An aspartate on a strand of Peptidase M4 from Sphingomonas marks this binding site, for both helices of a 66-residue minibinder converge on it. Every structure and every effect on binding described here is a computed estimate, plausible perhaps, but never measured.

Target sequence: MKPHILLPLLALSGALLPTAASAAPKPKLTMAQARAIALKRAPGAIKDAEYEHEGRGWRFSFDILQGKRIHEIGVDAMTGAIVEDKYEALDSKD

Starting binder: VITTKEAIENKAQLAIDIPGIKHVIDIGEKAGDKQTAKQYKERLARKIREFDYYTKLIPILKALDG

Co-folded model of the target and the binder:
């Protein structure tokens, strides 16, 4: 678990500006724009949305329920490109 | 520094996320997927704390905006 009490207070999702050091620029996409892109790729019910730093940049991450699967779509915060597209089955061995 | 508009938008998104995460927890528990349920419960707790944080922060930011 990330110690979000210390970091997310200031750099969380919509903050953007206090985390100017986070990848330097603020995102060019809004959460709403990224959501539309994710839903076009993976139609379903969005159950969680996060703005996070992963790999080489900042992304909007959406967990989309499709039947018994969670479809995770990552949308690059600067370009709108899909940078993650994976499934997690809710009835797996876990 | 976060703006008042951004804080309001973040709180609104958290208000949407919280019931969605509760739904995934319920599905996971009914399916016997304890690890997914546990992961989403931890995320739920964080989202609730963030929601409370913004609830308290927004009136402060509004006062600073004038």

That aspartate is the target's Asp48, which forms an acidic patch with Glu50 and Asp63. The binder's second helix meets the patch with Tyr40, Arg43, Arg46 and Lys47, while its first helix runs past target Lys47, Asp48, Leu65, Ile70 and Leu90. Both chains have a Lys47 and a Glu50. Each variant is made from, and compared with, the incumbent, meaning the best design so far.

## Variant 1: position 21

Problem: What does Ile21→Lys do in the binder's first helix?

Solution: It is predicted to be very harmful. Ile21 rests against target Asp48 and shares a backbone hydrogen bond with target Lys47, whereas the lysine variant cannot be placed reliably. A positive charge might seem to suit Asp48, but it would also lie near the target's lysine, and the snug fit of isoleucine is probably lost.

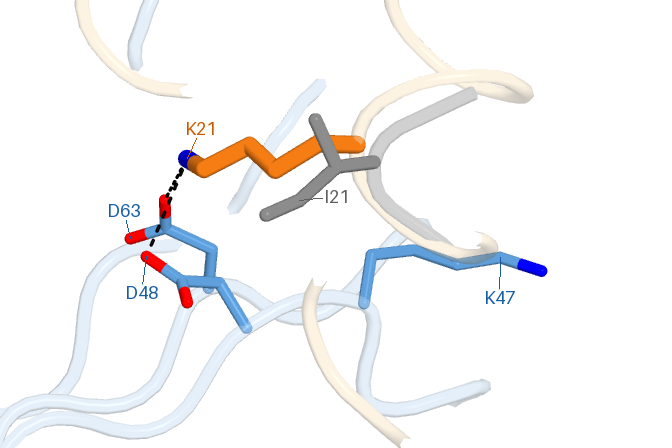
Ile21→Lys, with the old side chain gray, the new one orange, and target Lys47, Asp48 and Asp63 blue. Here and below, any dashes link polar atoms that lie close in one sampled model; the text counts only contacts that most of the models share.

## Variant 2: position 1

Problem: How does Val1→Ser, at the binder's amino terminus, fare?

Solution: It is expected to enhance affinity, and this variant becomes the incumbent. Valine has no consistent contact with the target, while serine grazes target Ala21 and the binder shifts its position. So faint a contact does not explain the gain.

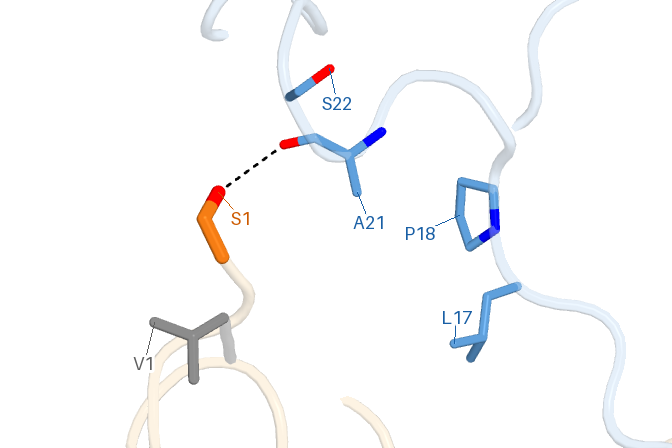
Val1→Ser with target Leu17, Pro18, Ala21 and Ser22.

## Variant 3: position 24

Problem: What follows from Val24→Trp in the first helix?

Solution: The variant is a far poorer predicted binder. Val24 nestles against target Lys47 and Ile70, and with tryptophan no dependable complex emerges. A space that suits a small branched side chain probably cannot hold an indole ring.

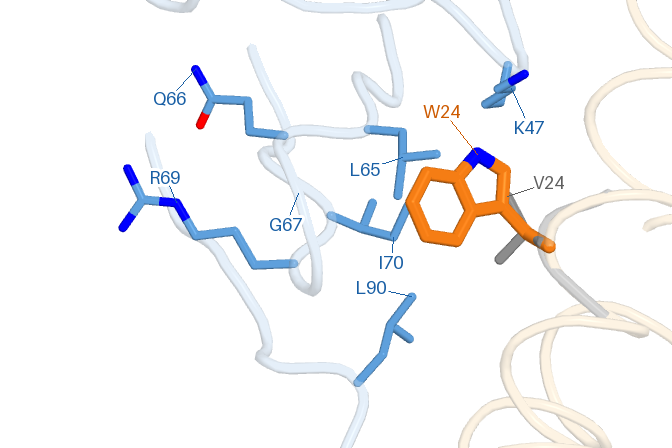
Val24→Trp, overlaid on the incumbent's pose, with target Lys47, Leu65, Ile70 and Leu90.

## Variant 4: position 62

Problem: Late in the second helix, what is the effect of Lys62→Ile?

Solution: It is predicted to be harmless but brings no gain, so it is not kept. Neither side chain engages the target steadily, which presumably explains why trading a charge for a hydrocarbon matters so little.

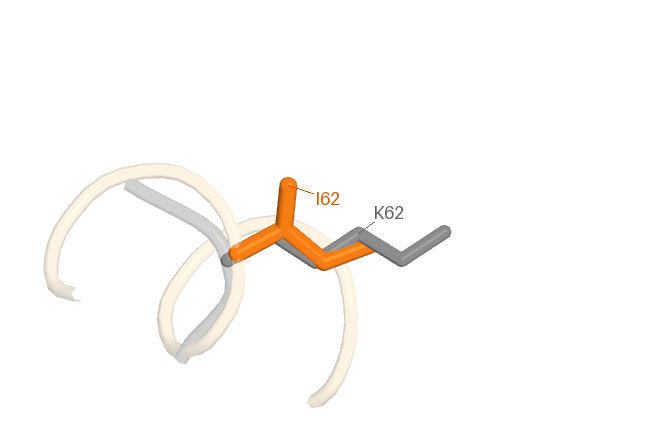
Lys62→Ile, with the old binder overlaid on the new pose and no target residue near enough to draw.

## Variant 5: position 27

Problem: How does the design respond to Ile27→Trp in the first helix?

Solution: Predicted binding falls sharply. Ile27 lies against target Leu65 and Leu90, a natural match of aliphatic side chains, but the variant has no trustworthy placement. Tryptophan is also hydrophobic, so size and shape are the likely trouble.

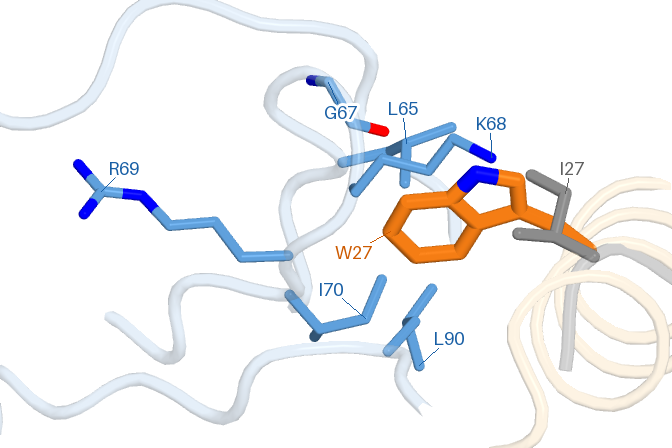
Ile27→Trp, overlaid on the incumbent's pose, with target Leu65, Ile70 and Leu90.

## Variant 6: positions 36 and 40

Problem: What happens when the second helix takes both Thr36→Ile and Tyr40→Asp?

Solution: The pair is expected to reduce affinity greatly. In the incumbent, Thr36 touches target Leu90 and Tyr40 hydrogen-bonds to target Asp63, while the variant's binding mode is uncertain. Aspartate would replace a hydrogen-bond donor with a negative charge facing another, a plausible cause, although neither mutation is tested alone.

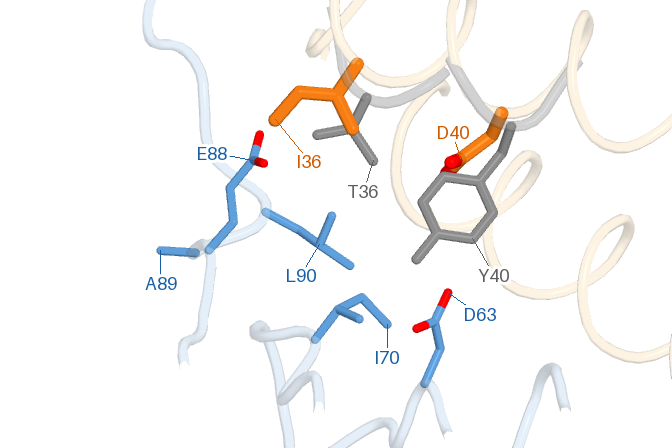
Thr36→Ile and Tyr40→Asp, overlaid on the incumbent's pose, with target Asp63, Ile70, Glu88 and Leu90.

## Variant 7: positions 21 and 50

Problem: What comes of Ile21→His with Glu50→Ile, one in each binder helix?

Solution: Together they are predicted to diminish binding severely. Like isoleucine, His21 leans on target Asp48, and it hydrogen-bonds to the backbone of target Lys47. Binder position 50 loses a glancing contact with target Leu16, the pose moves, and binder Gln13 meets target Ala49. These contacts do not account for so large a loss, and the blame cannot be assigned to either mutation.

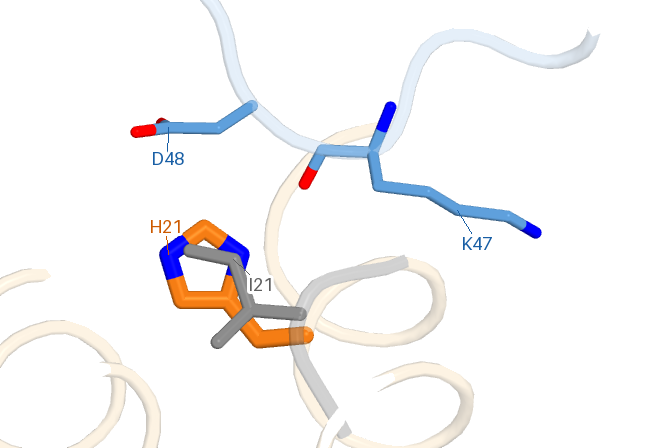
Ile21→His with target Lys47 and Asp48.

## Variant 8: positions 34 and 47

Problem: How do Lys34→Ala and Lys47→His, both in the binder's second helix, affect the design?

Solution: They yield a much poorer predicted binder. Lys34 has no regular partner, but binder Lys47 forms salt bridges with target Asp48 and Glu50 and hydrogen-bonds to the backbone of Ala49. The variant docks without confidence. Histidine is shorter and mostly neutral, making it the likelier culprit, though the alanine also removes a positive charge.

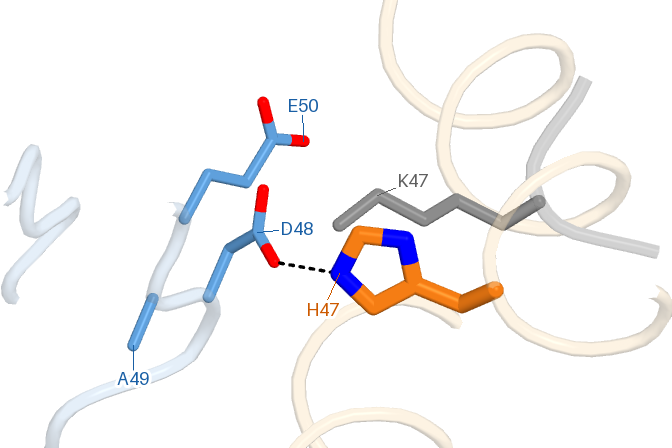
Binder Lys47→His with target Asp48, Ala49 and Glu50.

## Variant 9: positions 27 and 40

Problem: What results from Ile27→Lys in the first helix plus Tyr40→Ala in the second?

Solution: The combination is predicted to be highly harmful, and no convincing complex is found. Lysine brings a charge to where Ile27 meets target Leu65 and Leu90, while alanine cannot make tyrosine's hydrogen bond to target Asp63. Either change, or both, could be responsible.

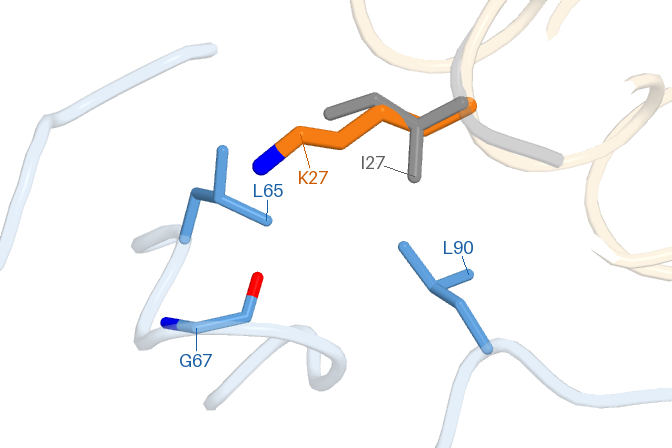
Ile27→Lys, overlaid on the incumbent's pose, with target Leu65, Gly67 and Leu90.

## Variant 10: positions 35 and 39

Problem: What do Gln35→Lys and Gln39→Lys do in the second helix?

Solution: They are predicted to boost binding, and both join Ser1 in the incumbent. Gln39 only brushes target Glu88, whereas Lys39 forms salt bridges with Glu72 and Glu88. Position 35 skims target Asp94 before and after, and binder Asp33 gains a contact with target Ser92. The new charge pairing is the likeliest explanation, but Lys39 is not tested separately.

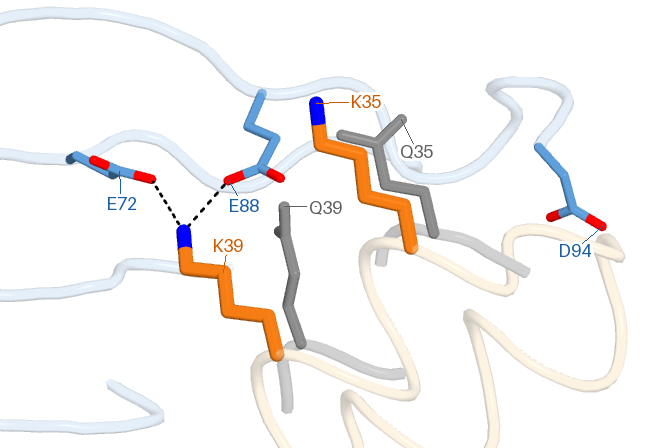
Gln35→Lys and Gln39→Lys with target Glu72, Glu88 and Asp94.

## Variant 11: position 46

Problem: Farther along the second helix, how does Arg46→Glu fare?

Solution: A steep drop in affinity is expected. Arg46 makes a salt bridge with target Glu50, and the glutamate variant finds no reliable seat on the target. Reversing the charge probably turns attraction into repulsion at the acidic patch.

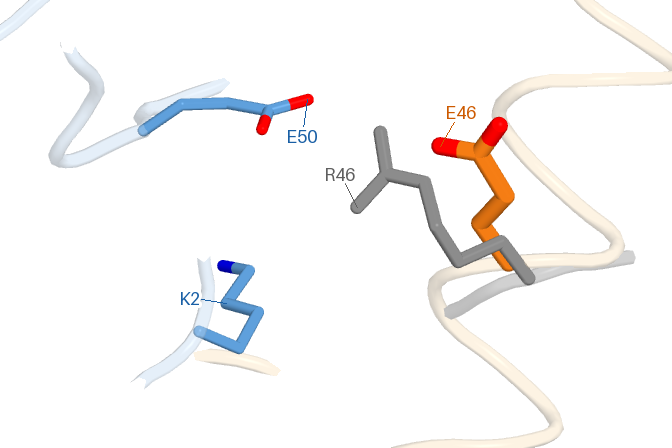
Arg46→Glu, overlaid on the incumbent's pose, with target Lys2 and Glu50.

## Variant 12: position 33

Problem: What is the effect of Asp33→Asn, in the loop between the binder's helices?

Solution: It is predicted to be helpful and is carried forward. Asp33 touches target Leu90 and Ser92 but sits near the like charge of Asp94. Asn33 stays against Ser92 and hydrogen-bonds to the backbone of target Ala89, Leu90 and Ser92. As the pose adjusts, binder Val24 reaches Leu90 and binder Gly32 gains a backbone hydrogen bond with Asp94. The amide probably helps by removing repulsion and supplying a donor in nearly the same shape.

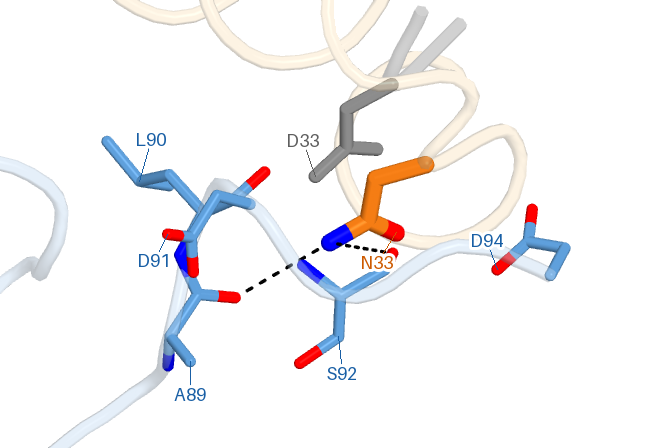
Asp33→Asn with target Ala89, Leu90, Asp91, Ser92 and Asp94.

## Variant 13: position 17

Problem: What does the same exchange, Asp17→Asn, do in the first helix?

Solution: Predicted binding is about the same, so the incumbent stands. Asp17 hydrogen-bonds to the backbone of target Ala49 while lying near the negative Asp48. Asparagine keeps that bond and adds another to Asp48. However, the binder shifts, its Arg43 loses the salt bridge to target Glu50, and its Lys47 loses the bond to Ala49 and its packing against Glu50. Gains and losses may cancel.

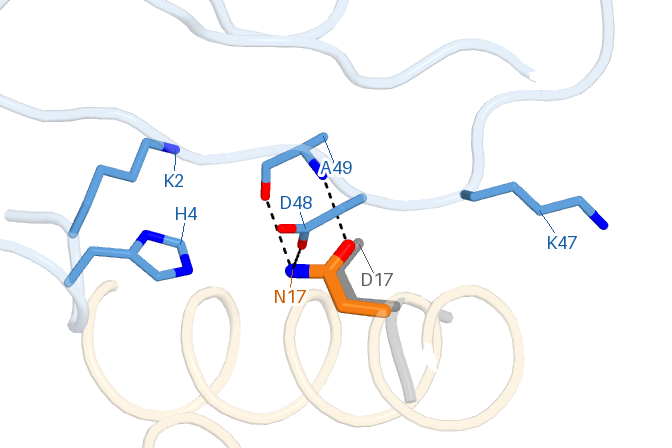
Asp17→Asn with target Lys47, Asp48 and Ala49.

## Variant 14: position 17 again

Problem: How does Asp17→Arg compare with the incumbent?

Solution: It is a far poorer predicted binder. Arg17 lies against target Asp48 and Ala49 without forming a salt bridge or keeping the hydrogen bond to Ala49. In the altered pose, binder Ile21 loses its backbone bond to target Lys47, binder Arg43 its bridge to Glu50, and binder Lys47 its bond to Ala49. Since neutral asparagine is tolerated, arginine's bulk or positive charge is a likelier cause than the missing acid.

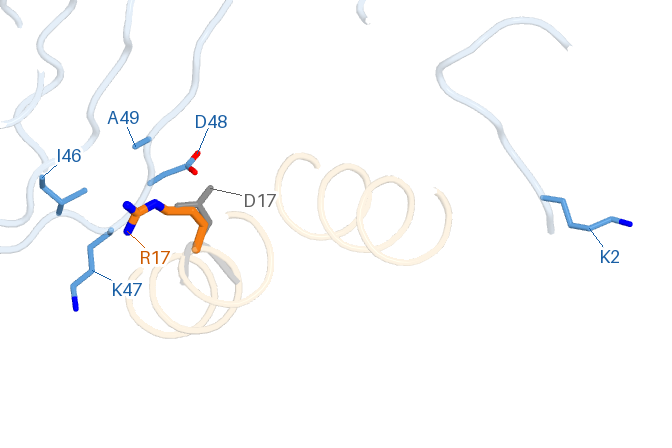
Asp17→Arg with target Ile46, Lys47, Asp48 and Ala49.

## Variant 15: position 60

Problem: What follows from Ile60→Tyr, late in the second helix?

Solution: Affinity is expected to stay much as it is, and the mutation is not adopted. Neither residue holds a lasting contact with the target, so the added ring apparently has little to gain or disturb.

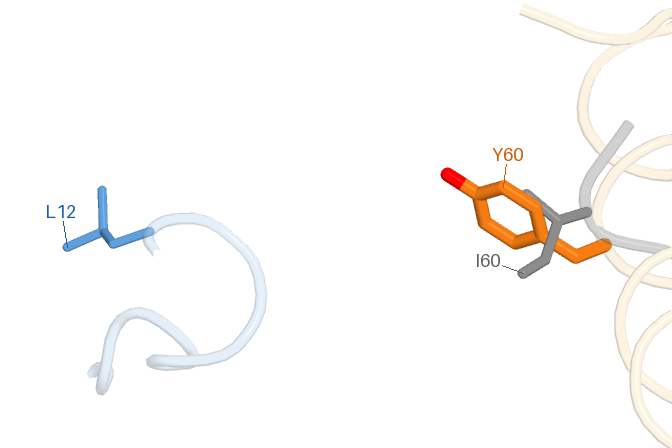
Ile60→Tyr with target Leu12.

## Variant 16: position 57

Problem: A helical turn earlier, what does Leu57→Gln do?

Solution: It is predicted to be neutral, leaving the incumbent in place. Both leucine and glutamine lack a stable target partner, which suggests that the interface is indifferent to this change in polarity.

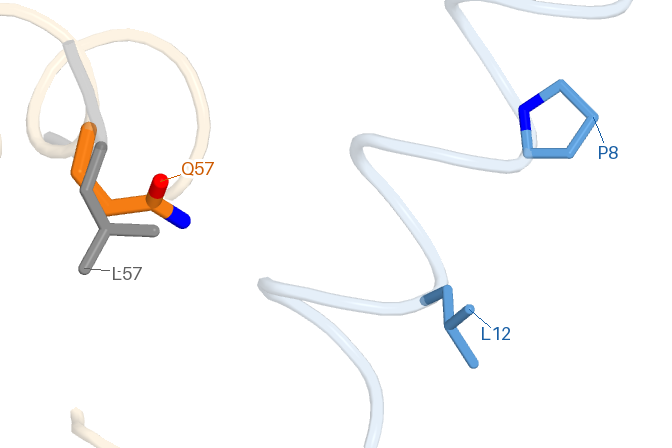
Leu57→Gln with target Pro8 and Leu12.

## What the target wants

The best design overall carries Val1→Ser, Asp33→Asn, Gln35→Lys and Gln39→Lys. It is a far better predicted binder than the start, with a confidently modelled interface.

Final binder: SITTKEAIENKAQLAIDIPGIKHVIDIGEKAGNKKTAKKYKERLARKIREFDYYTKLIPILKALDG

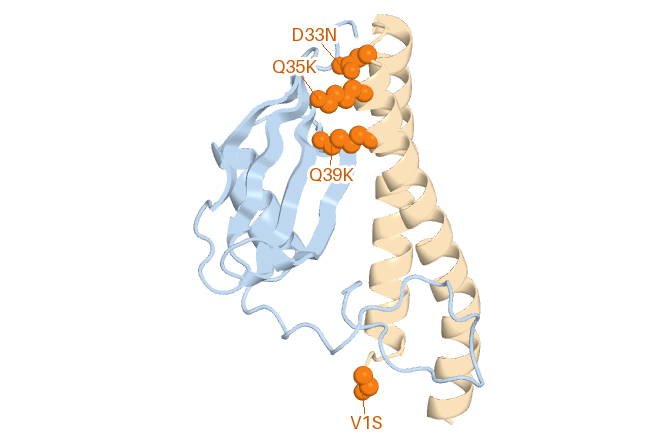
The final complex, with the target pale blue, the binder pale orange and the side chains that differ from the start as orange spheres.

The predictions favor long, positive side chains where the binder's second helix faces the target's acids: Lys39 for Glu72 and Glu88, Arg43 for Asp48, Glu50 and Asp63, Arg46 for Glu50, and Lys47 for Asp48. A donor such as Tyr40 appears to suit target Asp63, although the evidence for positions 39, 40 and 47 comes from paired mutations, and that for Arg43 from contacts alone.

On the first helix, they favor compact, branched hydrophobic residues: Ile21 against target Asp48, Val24 against target Lys47, Ile70 and Leu90, and Ile27 against target Leu65 and Leu90. Binder position 17 suits a short hydrogen-bonding residue, either aspartate or asparagine, and loop position 33 prefers a neutral amide that can bond to the target's backbone. Serine is favored at position 1 for unclear reasons, while positions 57, 60 and 62 tolerate the changes tried.

The predictions argue against tryptophan at 24 or 27, lysine at 21, arginine at 17, and an acid at 46 or, probably, at 40. Even beside this acidic surface, added positive charge seems to help only where it can reach a partner without displacing a close-fitting contact.